# Substitutions in a nanobody against a RelE/StbE family toxin

The target is a bacterial type II toxin-antitoxin system mRNA interferase toxin of the RelE/StbE family, or possibly one domain of it.

Target sequence: MWNRKKNISEIINQINNQSKPYQLGKTNYFLRNSNKLLHKNIRQSVLVSTLYLLVNNPNEPSLYTHKLSFRDHISSKINKKYRLIWYYSKKTPKTIILIDIGNHDNVY

Starting nanobody, numbered sequentially along the chain: EVKLVESGGGLVQPGGSLRLSCAASGSISDFYAVGWYRQTPGKQRDLVADIFVDDDTKYGDSVKGRFTISRDNTKNTVYLQMNSLKPEDTAVYYCYGYRFFKRKYWGQGTQVTVSS

This is the structural model for those sequences.
């Protein structure tokens, strides 16, 4: 049930309670940066849809997932303006560690 | 707008030590990585040291074991302790900060000269 406003940790916990191929981990850096954007620049439904696709298949074509040259981090599309930065956990199998979220236009 | 200001450069004899400081006008915890590059005339900037938001570090091969990067988030300052200095360490040292989705932020540079 996604029809009430949730914070980032609640969203992650609810996605992790579902039976999906991957689980999400997060960093304090991600929580701080994503909190600035959720319910302001990024609607909850859009972020939830993105994370749902990601834990089901990180290579889902609509995510436009690609590796970055910096520390082997990976970028996936949220919408026209925003992207998600993450990496595969080396410590925990089938775990996606969320690092950052931000406006794609500022990068290029 | 965050500004980065280096200090602590100067003239030192071979085998000596220096400590560089980089003060940020904003919070350095907003950077995913902060660190130091150096440049000699006519060459590209070379990595000296990085420190990441998770305190992981990376060093250039020529300084590993001699230089140590650290930070103090409460003082918004990044430090580079340089020990066992050699003439080839002579360069302008630049502090930098990195964010995903933003340009790199560079300081003005501070000169380090290692000469007898």
């Amino acid at each position: 049930m996604w029809n009430r406003k949730k914070n980032i940790s609640e969203i992650i916990n609810q996605i992790n309670n579902q039976s999906k191929p991957y689980q999400l981990g997060k960093t304090n850096y991600f929580l701080r940066n994503s909190n600035k954007l959720l319910h302001k620049n990024i609607r909850q439904s859009v972020l939830v849809s993105t994370l749902y696709l990601l834990v089901n298949n990180p290579n889902e074509p609509s995510l436009y997932t690609h590796k970055l040259s910096f520390r082997d981090h990976i970028s996936s599309k949220i919408n026209k303006k925003y992207r998600l930065i993450w990496y595969y956990s080396k410590k925990t199998p089938k775990t996606i560690i969320l690092i950052d979220i931000g406006n794609h236009d500022n990068v290029y | 707008e965050v500004k980065l200001v280096e200090s602590g450069g100067g003239l030192v004899q071979p085998g000596g030590s220096l400590r560089l400081s980089c003060a940020a006008s904003g919070s350095i915890s907003d950077f995913y990585a902060v660190g130091w590059y150096r440049q000699t005339p006519g060459k590209q900037r070379d990595l000296v040291a990085d420190i990441f938001v998770d305190d992981d570090t990376k060093y250039g091969d020529s300084v590993k074991g001699r230089f140590t990067i650290s930070r103090d988030n409460t003082k918004n300052t990044v430090y580079l302790q340089m020990n066992s200095l050699k003439p080839e360490d002579t360069a302008v040292y630049y502090c930098y900060g990195y964010r995903f989705f933003k340009r790199k932020y560079w300081g003005q540079g501070t000169q380090v000269t290692v000469s007898s």

All structures and binding effects described here are inferred by computation, not observed in experiments.

## 1. Y32S+F52P+F101Y

Binder Tyr32, in CDR1, packs against target Tyr29, Phe70, His73 and Ile99 and hydrogen-bonds to Arg71 and His73. Binder Phe52, in CDR2, rests on target Phe70 and Arg71. Binder Phe101, in CDR3, covers target Arg83, Ile85, Asp100, Ile101, Gly102 and Val107.

These substitutions sharply reduce predicted affinity, and no reliable pose emerges. Serine cannot fill a tyrosine's space and proline constrains the backbone, but no single change can be blamed.

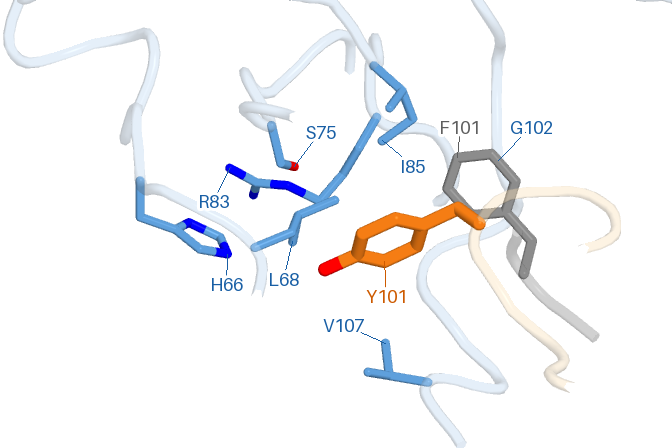
F101Y near target Arg83, Ile85 and Gly102, with the old side chain gray, the new one orange and target residues blue. Only one of the repeated predictions is pictured each time, with dashes for its possible hydrogen bonds; a bond that most other predictions lack is treated as absent in the text.

## 2. F31I+Y32L+K102R

Alongside Tyr32, this candidate changes binder Phe31, which grazes target Tyr29, and binder Lys102, which grazes target Asn106.

Honestly, the mutant looks like a big step backward in the prediction. Its placement is uncertain. Leucine is hydrophobic but lacks tyrosine's flat ring and hydroxyl, making Y32L the leading suspect.

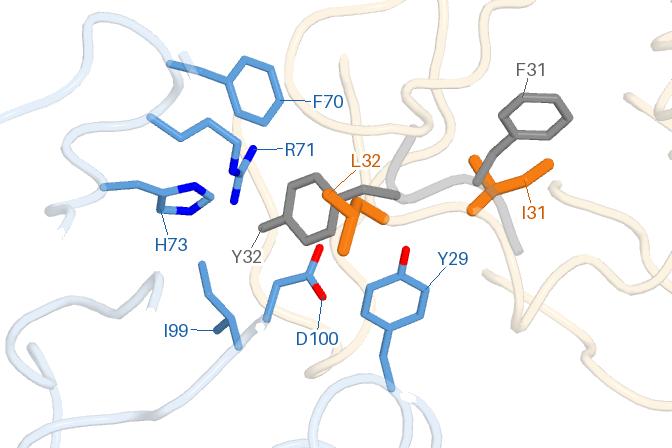
Y32L and F31I near target Tyr29, Phe70 and His73.

## 3. V53F+F101W

Both substitutions enlarge a side chain: binder Val53 in CDR2, which leans on target Tyr29, and binder Phe101, on the target's strands.

With V53F+F101W, the binder likely ranks below the starting design in predicted binding. The model cannot place it confidently. Either larger ring may crowd an occupied space.

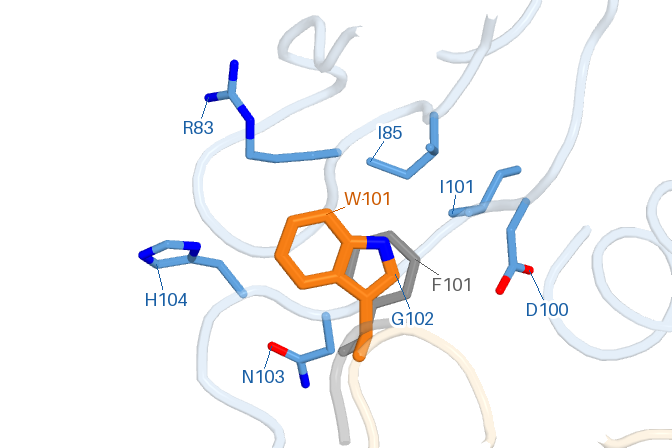
F101W near target Arg83, Ile85 and Ile101.

## 4. S29Q+Y98I+F100L

Binder Ser29, in CDR1, makes a backbone hydrogen bond to target Arg32. In CDR3, binder Tyr98 touches target Phe70, while binder Phe100 nestles among target Leu68, Phe70, His73, Ile85, Ile99 and Asp100.

The mutant is expected to bind far less avidly than the starting design. No convincing complex forms. Losing both rings beside target Phe70 may leave gaps that branched side chains cannot fill.

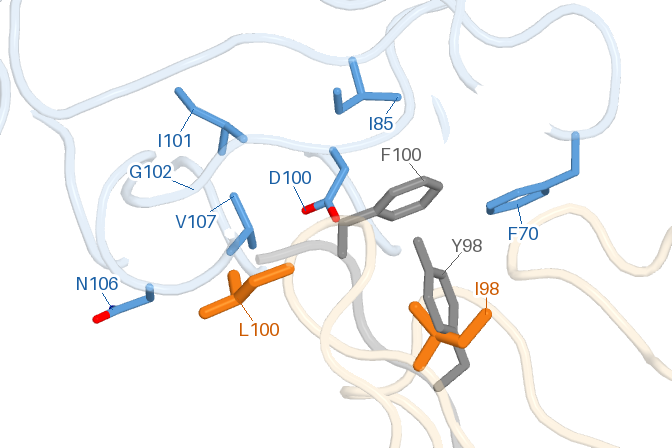
F100L and Y98I near target Phe70 and Ile85.

## 5. D54Y+F100S+F101S

Binder Asp54, in CDR2, only brushes target Arg71, whereas binder Phe100 and Phe101 span the target's hydrophobic patch around Ile85.

What this combination does, basically, is cut predicted binding severely. The pose is unresolved, probably because small, polar serines bury little of that patch.

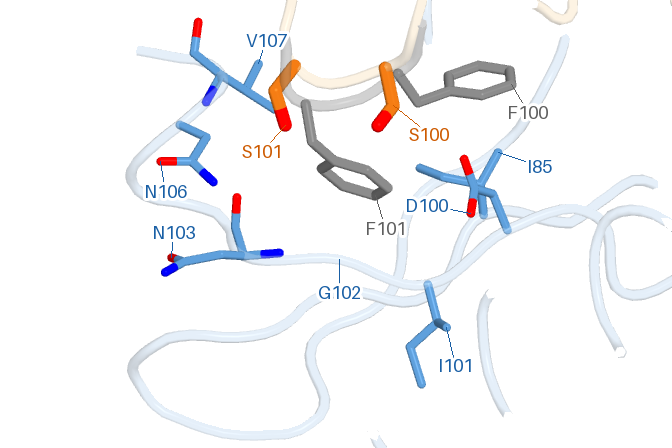
F101S and F100S, laid onto the earlier design's pose, near target Ile85 and Ile101.

## 6. S29D+Y98R

Charges replace binder Ser29, bonded to target Arg32, and binder Tyr98, beside target Phe70.

The substitutions greatly reduce computed affinity, leaving no dependable pose. Aspartate could in principle pair with target Arg32, but any benefit may be outweighed by burying a charge at position 98.

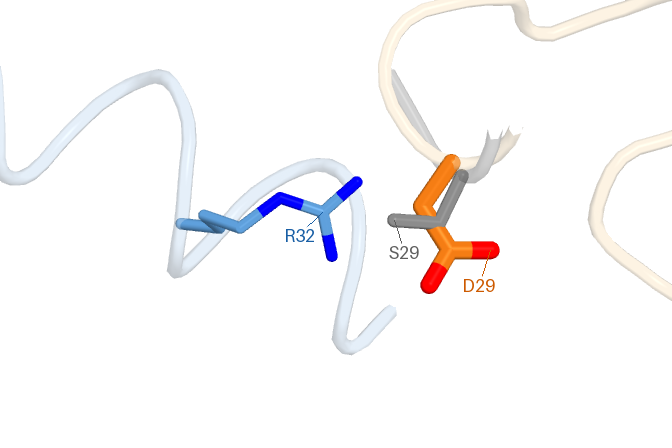
S29D, laid onto the earlier design's pose, beside target Arg32.

## 7. S29L+D55G

Binder Ser29 holds target Arg32 through its backbone, and binder Asp55, in CDR2, has no lasting target contact.

This mutant looks like an improvement in predicted binding and becomes the best design so far. Leu29 keeps the backbone bond, and Gly55 makes no steady contact. Target Arg71 loses both its hydrogen bond with binder Tyr32 and its salt bridge with binder Asp56, so the contacts do not explain the gain. Glycine may let CDR2 turn more comfortably.

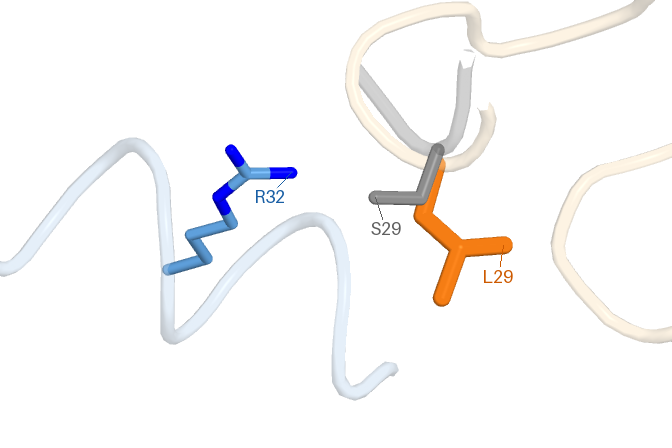
S29L beside target Arg32.

## 8. D50L+Y98K

On the new background, binder Asp50 in CDR2 has no persistent target contact, and binder Tyr98 sits against target Phe70.

With D50L+Y98K, the binder likely ranks far below the best design so far in modelled affinity. It finds no clear pose. Lysine, like arginine earlier, may be a poor neighbour for target Phe70, though D50L could contribute.

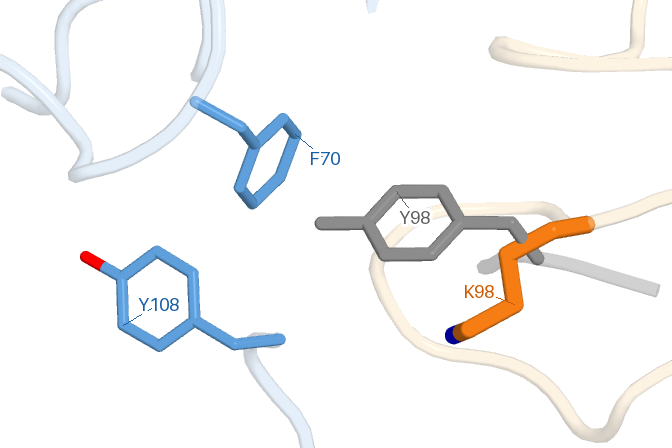
Y98K near target Phe70 and Tyr108.

## 9. V53L+K58L+F101W

Binder Val53 touches target Tyr29, binder Lys58 in CDR2 has no steady partner, and binder Phe101 lies over target Arg83, Ile85 and their neighbours.

The mutant should, by prediction, bind much less avidly than the best design so far. Its docking is uncertain. As in candidate 3, positions 53 and 101 grow together, so either could be short of room.

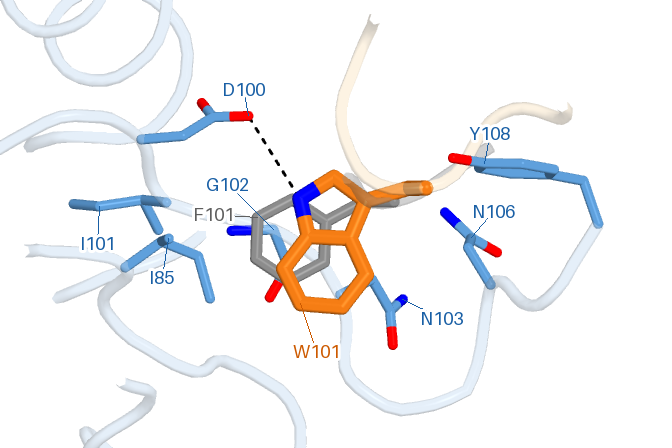
F101W near target Ile85, Ile101 and Gly102.

## 10. K58Y+R99N

Binder Lys58 makes no regular target contact, and binder Arg99, in CDR3, just reaches target Tyr29.

What K58Y+R99N does, basically, is reduce predicted binding steeply. No trustworthy pose remains, which such sparse contacts do not explain. These residues may help shape the loops.

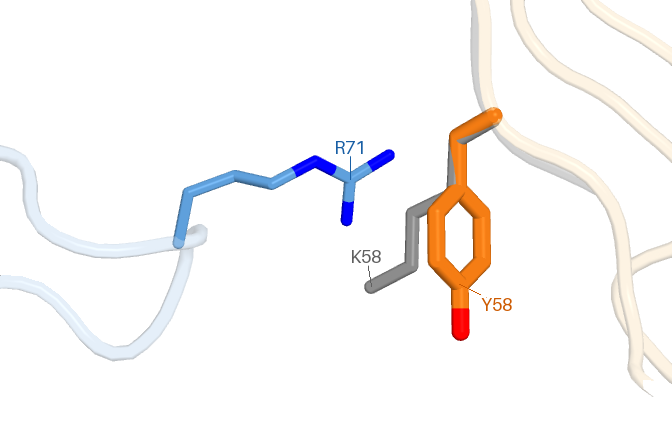
K58Y, laid onto the earlier design's pose, near target Arg71.

## 11. D30W+Y32L+F100I

Binder Asp30, in CDR1, makes a backbone hydrogen bond to target Tyr29 and, in this design, a salt bridge with target Arg32. Binder Tyr32 and Phe100 both press on target Phe70, His73 and Ile99.

The substitutions markedly reduce expected affinity, and the pose is in doubt. Removing a charge partner and both rings together probably strips too much from the interface.

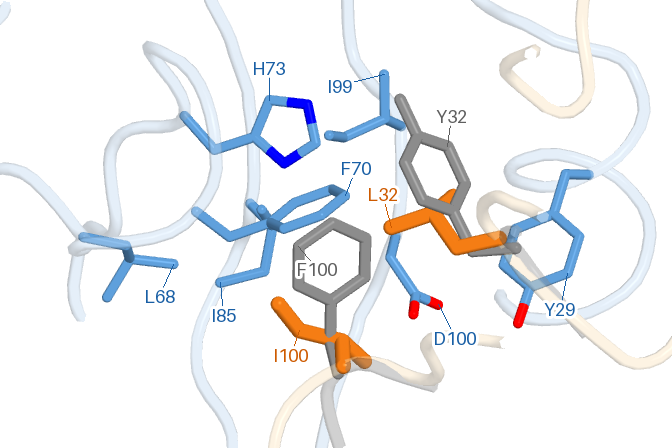
F100I and Y32L near target Phe70, His73 and Ile99.

## 12. G55D+K102N

Binder Gly55, with no stable contact, reverts to aspartate. Binder Lys102 lightly touches target Asn106 and Val107.

The mutant looks like a step backward in computed binding. Asp55 remains unengaged, and Asn102 skims only target Asn106. Yet binder Tyr32 and Asp56 regain their bonds to target Arg71, and binder Phe101 adds packing on target Asn103. More contacts need not mean a better design; the cost may lie in losing glycine's flexibility or lysine's reach.

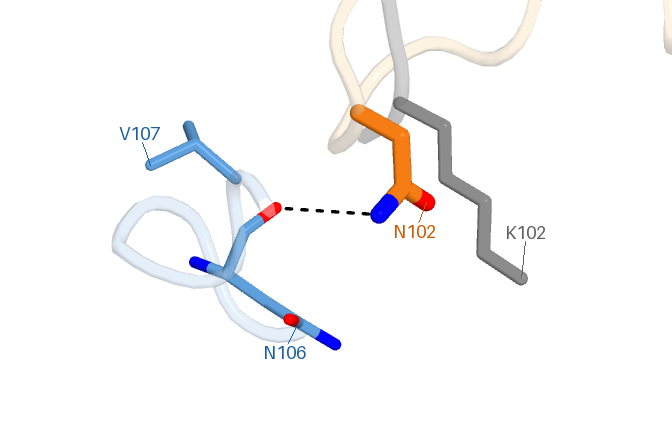
K102N near target Asn106 and Val107.

## 13. F31M+Y32K+F52T

Binder Phe31 grazes target Tyr29, binder Tyr32 packs on target Phe70 and bonds to His73, and binder Phe52 covers target Phe70 and Arg71.

With these substitutions, the binder likely ranks far below the best design so far in predicted affinity. It cannot be placed reliably. Lys32 would bring charge into a largely hydrophobic site, and threonine may be too small at 52.

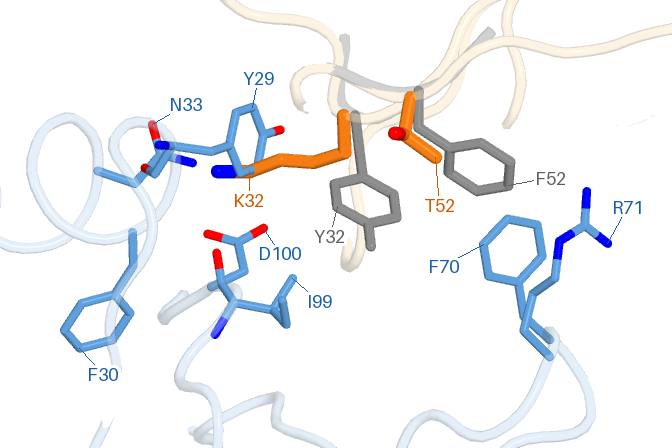
Y32K and F52T, laid onto the earlier design's pose, near target Tyr29, Phe70 and Arg71.

## 14. L29I+D50G

Binder Leu29 bonds to target Arg32 through its backbone, while binder Asp50 has no consistent partner.

The mutant is expected to bind less avidly than the best design so far. Ile29 keeps the bond, Gly50 makes no steady contact, and binder Tyr32 and Asp56 again bond to target Arg71. The contacts leave the decline unexplained, though isoleucine's branching or the missing side chain at 50 might unsettle a loop.

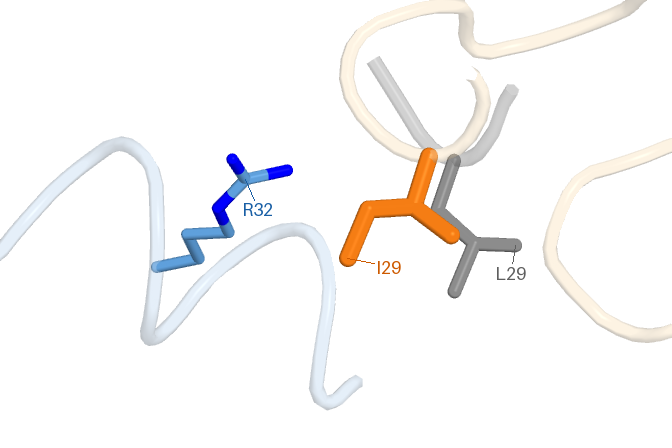
L29I beside target Arg32.

## 15. F52L+T57I+Y98F

Binder Phe52 lies on target Phe70 and Arg71, binder Thr57 in CDR2 has no steady contact, and binder Tyr98 meets target Phe70.

What this combination does, basically, is boost predicted binding greatly, making it the best design so far. Leu52 and Phe98 keep their predecessors' partners, and Ile57 brushes target Arg71. Binder Ala33 now packs on target Phe70, and binder Asp50 and Asp56 form salt bridges with target Arg71, although binder Asp30 loses its backbone bond to target Tyr29. A smaller residue at 52 and a ring without a hydroxyl at 98 may let target Phe70 settle deeper.

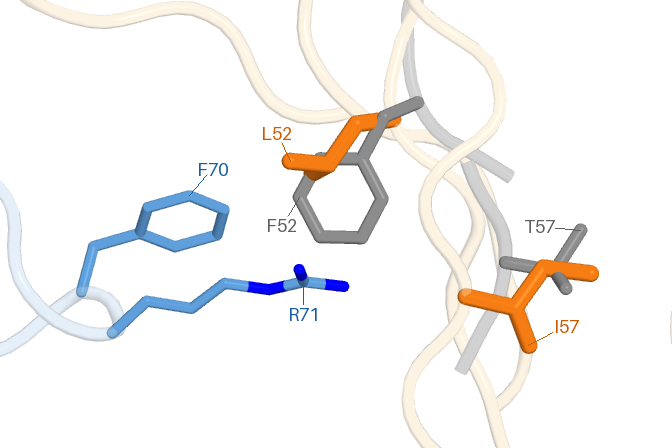
F52L and T57I near target Phe70 and Arg71.

## 16. D50V+F98V

Binder Asp50 now pairs with target Arg71, and binder Phe98 packs against target Phe70.

The substitutions strongly reduce predicted affinity, with no credible pose. Valine can supply neither the charge nor the broad ring, and either loss could matter.

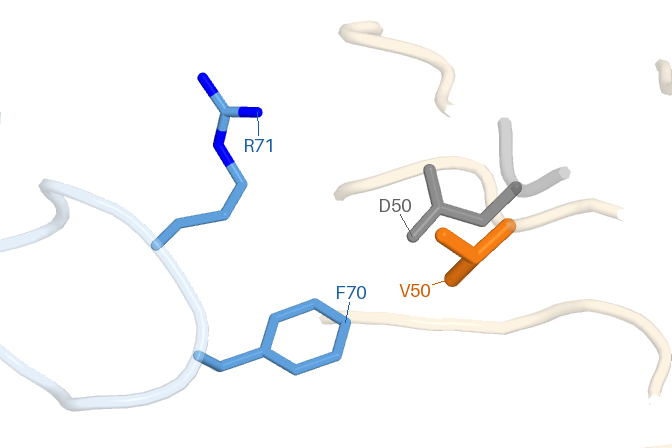
D50V near target Phe70 and Arg71.

## 17. L52F+F98Y

Binder Leu52, on target Phe70 and Arg71, and binder Phe98, on target Phe70, revert to their starting residues while Ile57 stays.

Honestly, the mutant looks like a long step backward in modelled binding. The restored rings touch the same partners, and binder Asp30 recovers its bond to target Tyr29. However, binder Ala33 loses target Phe70, and binder Asp50 loses its salt bridge. Ile57 alone therefore seems insufficient: the gain in candidate 15 appears to need Leu52, Phe98 or both.

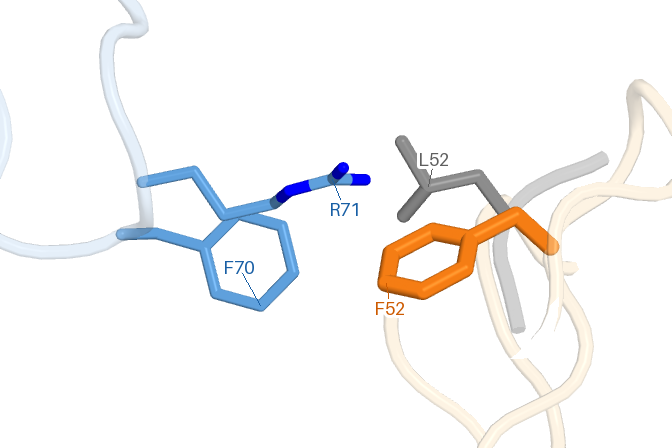
L52F near target Phe70 and Arg71.

## The final design and what the target favors

The best design overall is candidate 15, carrying S29L+F52L+D55G+T57I+Y98F. It is predicted to bind far better than the start, with moderate confidence in its interface.

Final sequence: EVKLVESGGGLVQPGGSLRLSCAASGSILDFYAVGWYRQTPGKQRDLVADILVDGDIKYGDSVKGRFTISRDNTKNTVYLQMNSLKPEDTAVYYCYGFRFFKRKYWGQGTQVTVSS

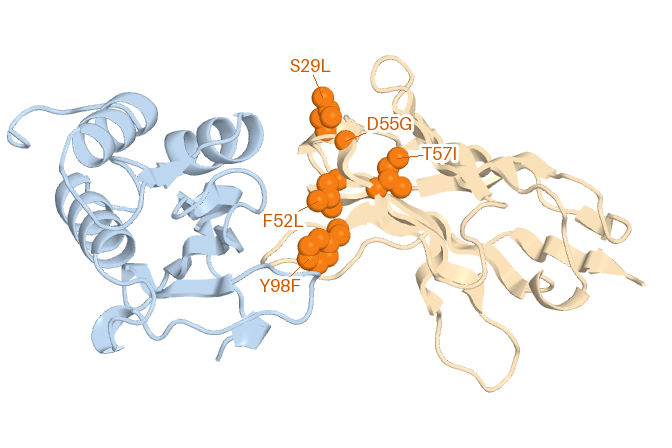
The final complex, with the target pale blue, the binder pale orange and side chains that differ from the start as orange spheres.

The predictions favor a snug hydrophobic surround for target Phe70, built from binder Tyr32, Ala33, Leu52, Phe98 and Phe100. Tyr32 also offers a hydrogen bond to target His73 and, with binder Val53, packs on target Tyr29. Binder Phe100 and Phe101 extend the nonpolar contact across target Ile85 and the adjoining strands.

At the edges, the favored design meets arginines with acids: binder Asp50 and Asp56 pair with target Arg71, against which binder Lys58 also packs, and binder Asp30 pairs with target Arg32. Binder Leu29 and Gly55 are favored together, for reasons the contacts leave open.

The predictions argue against removing the rings at binder positions 32, 98, 100 and 101, placing charge beside target Phe70, enlarging positions 53 and 101 together, or restoring Phe52 and Tyr98 as a pair. Every candidate changes several residues, so this guidance is firmer for combinations than for any single substitution.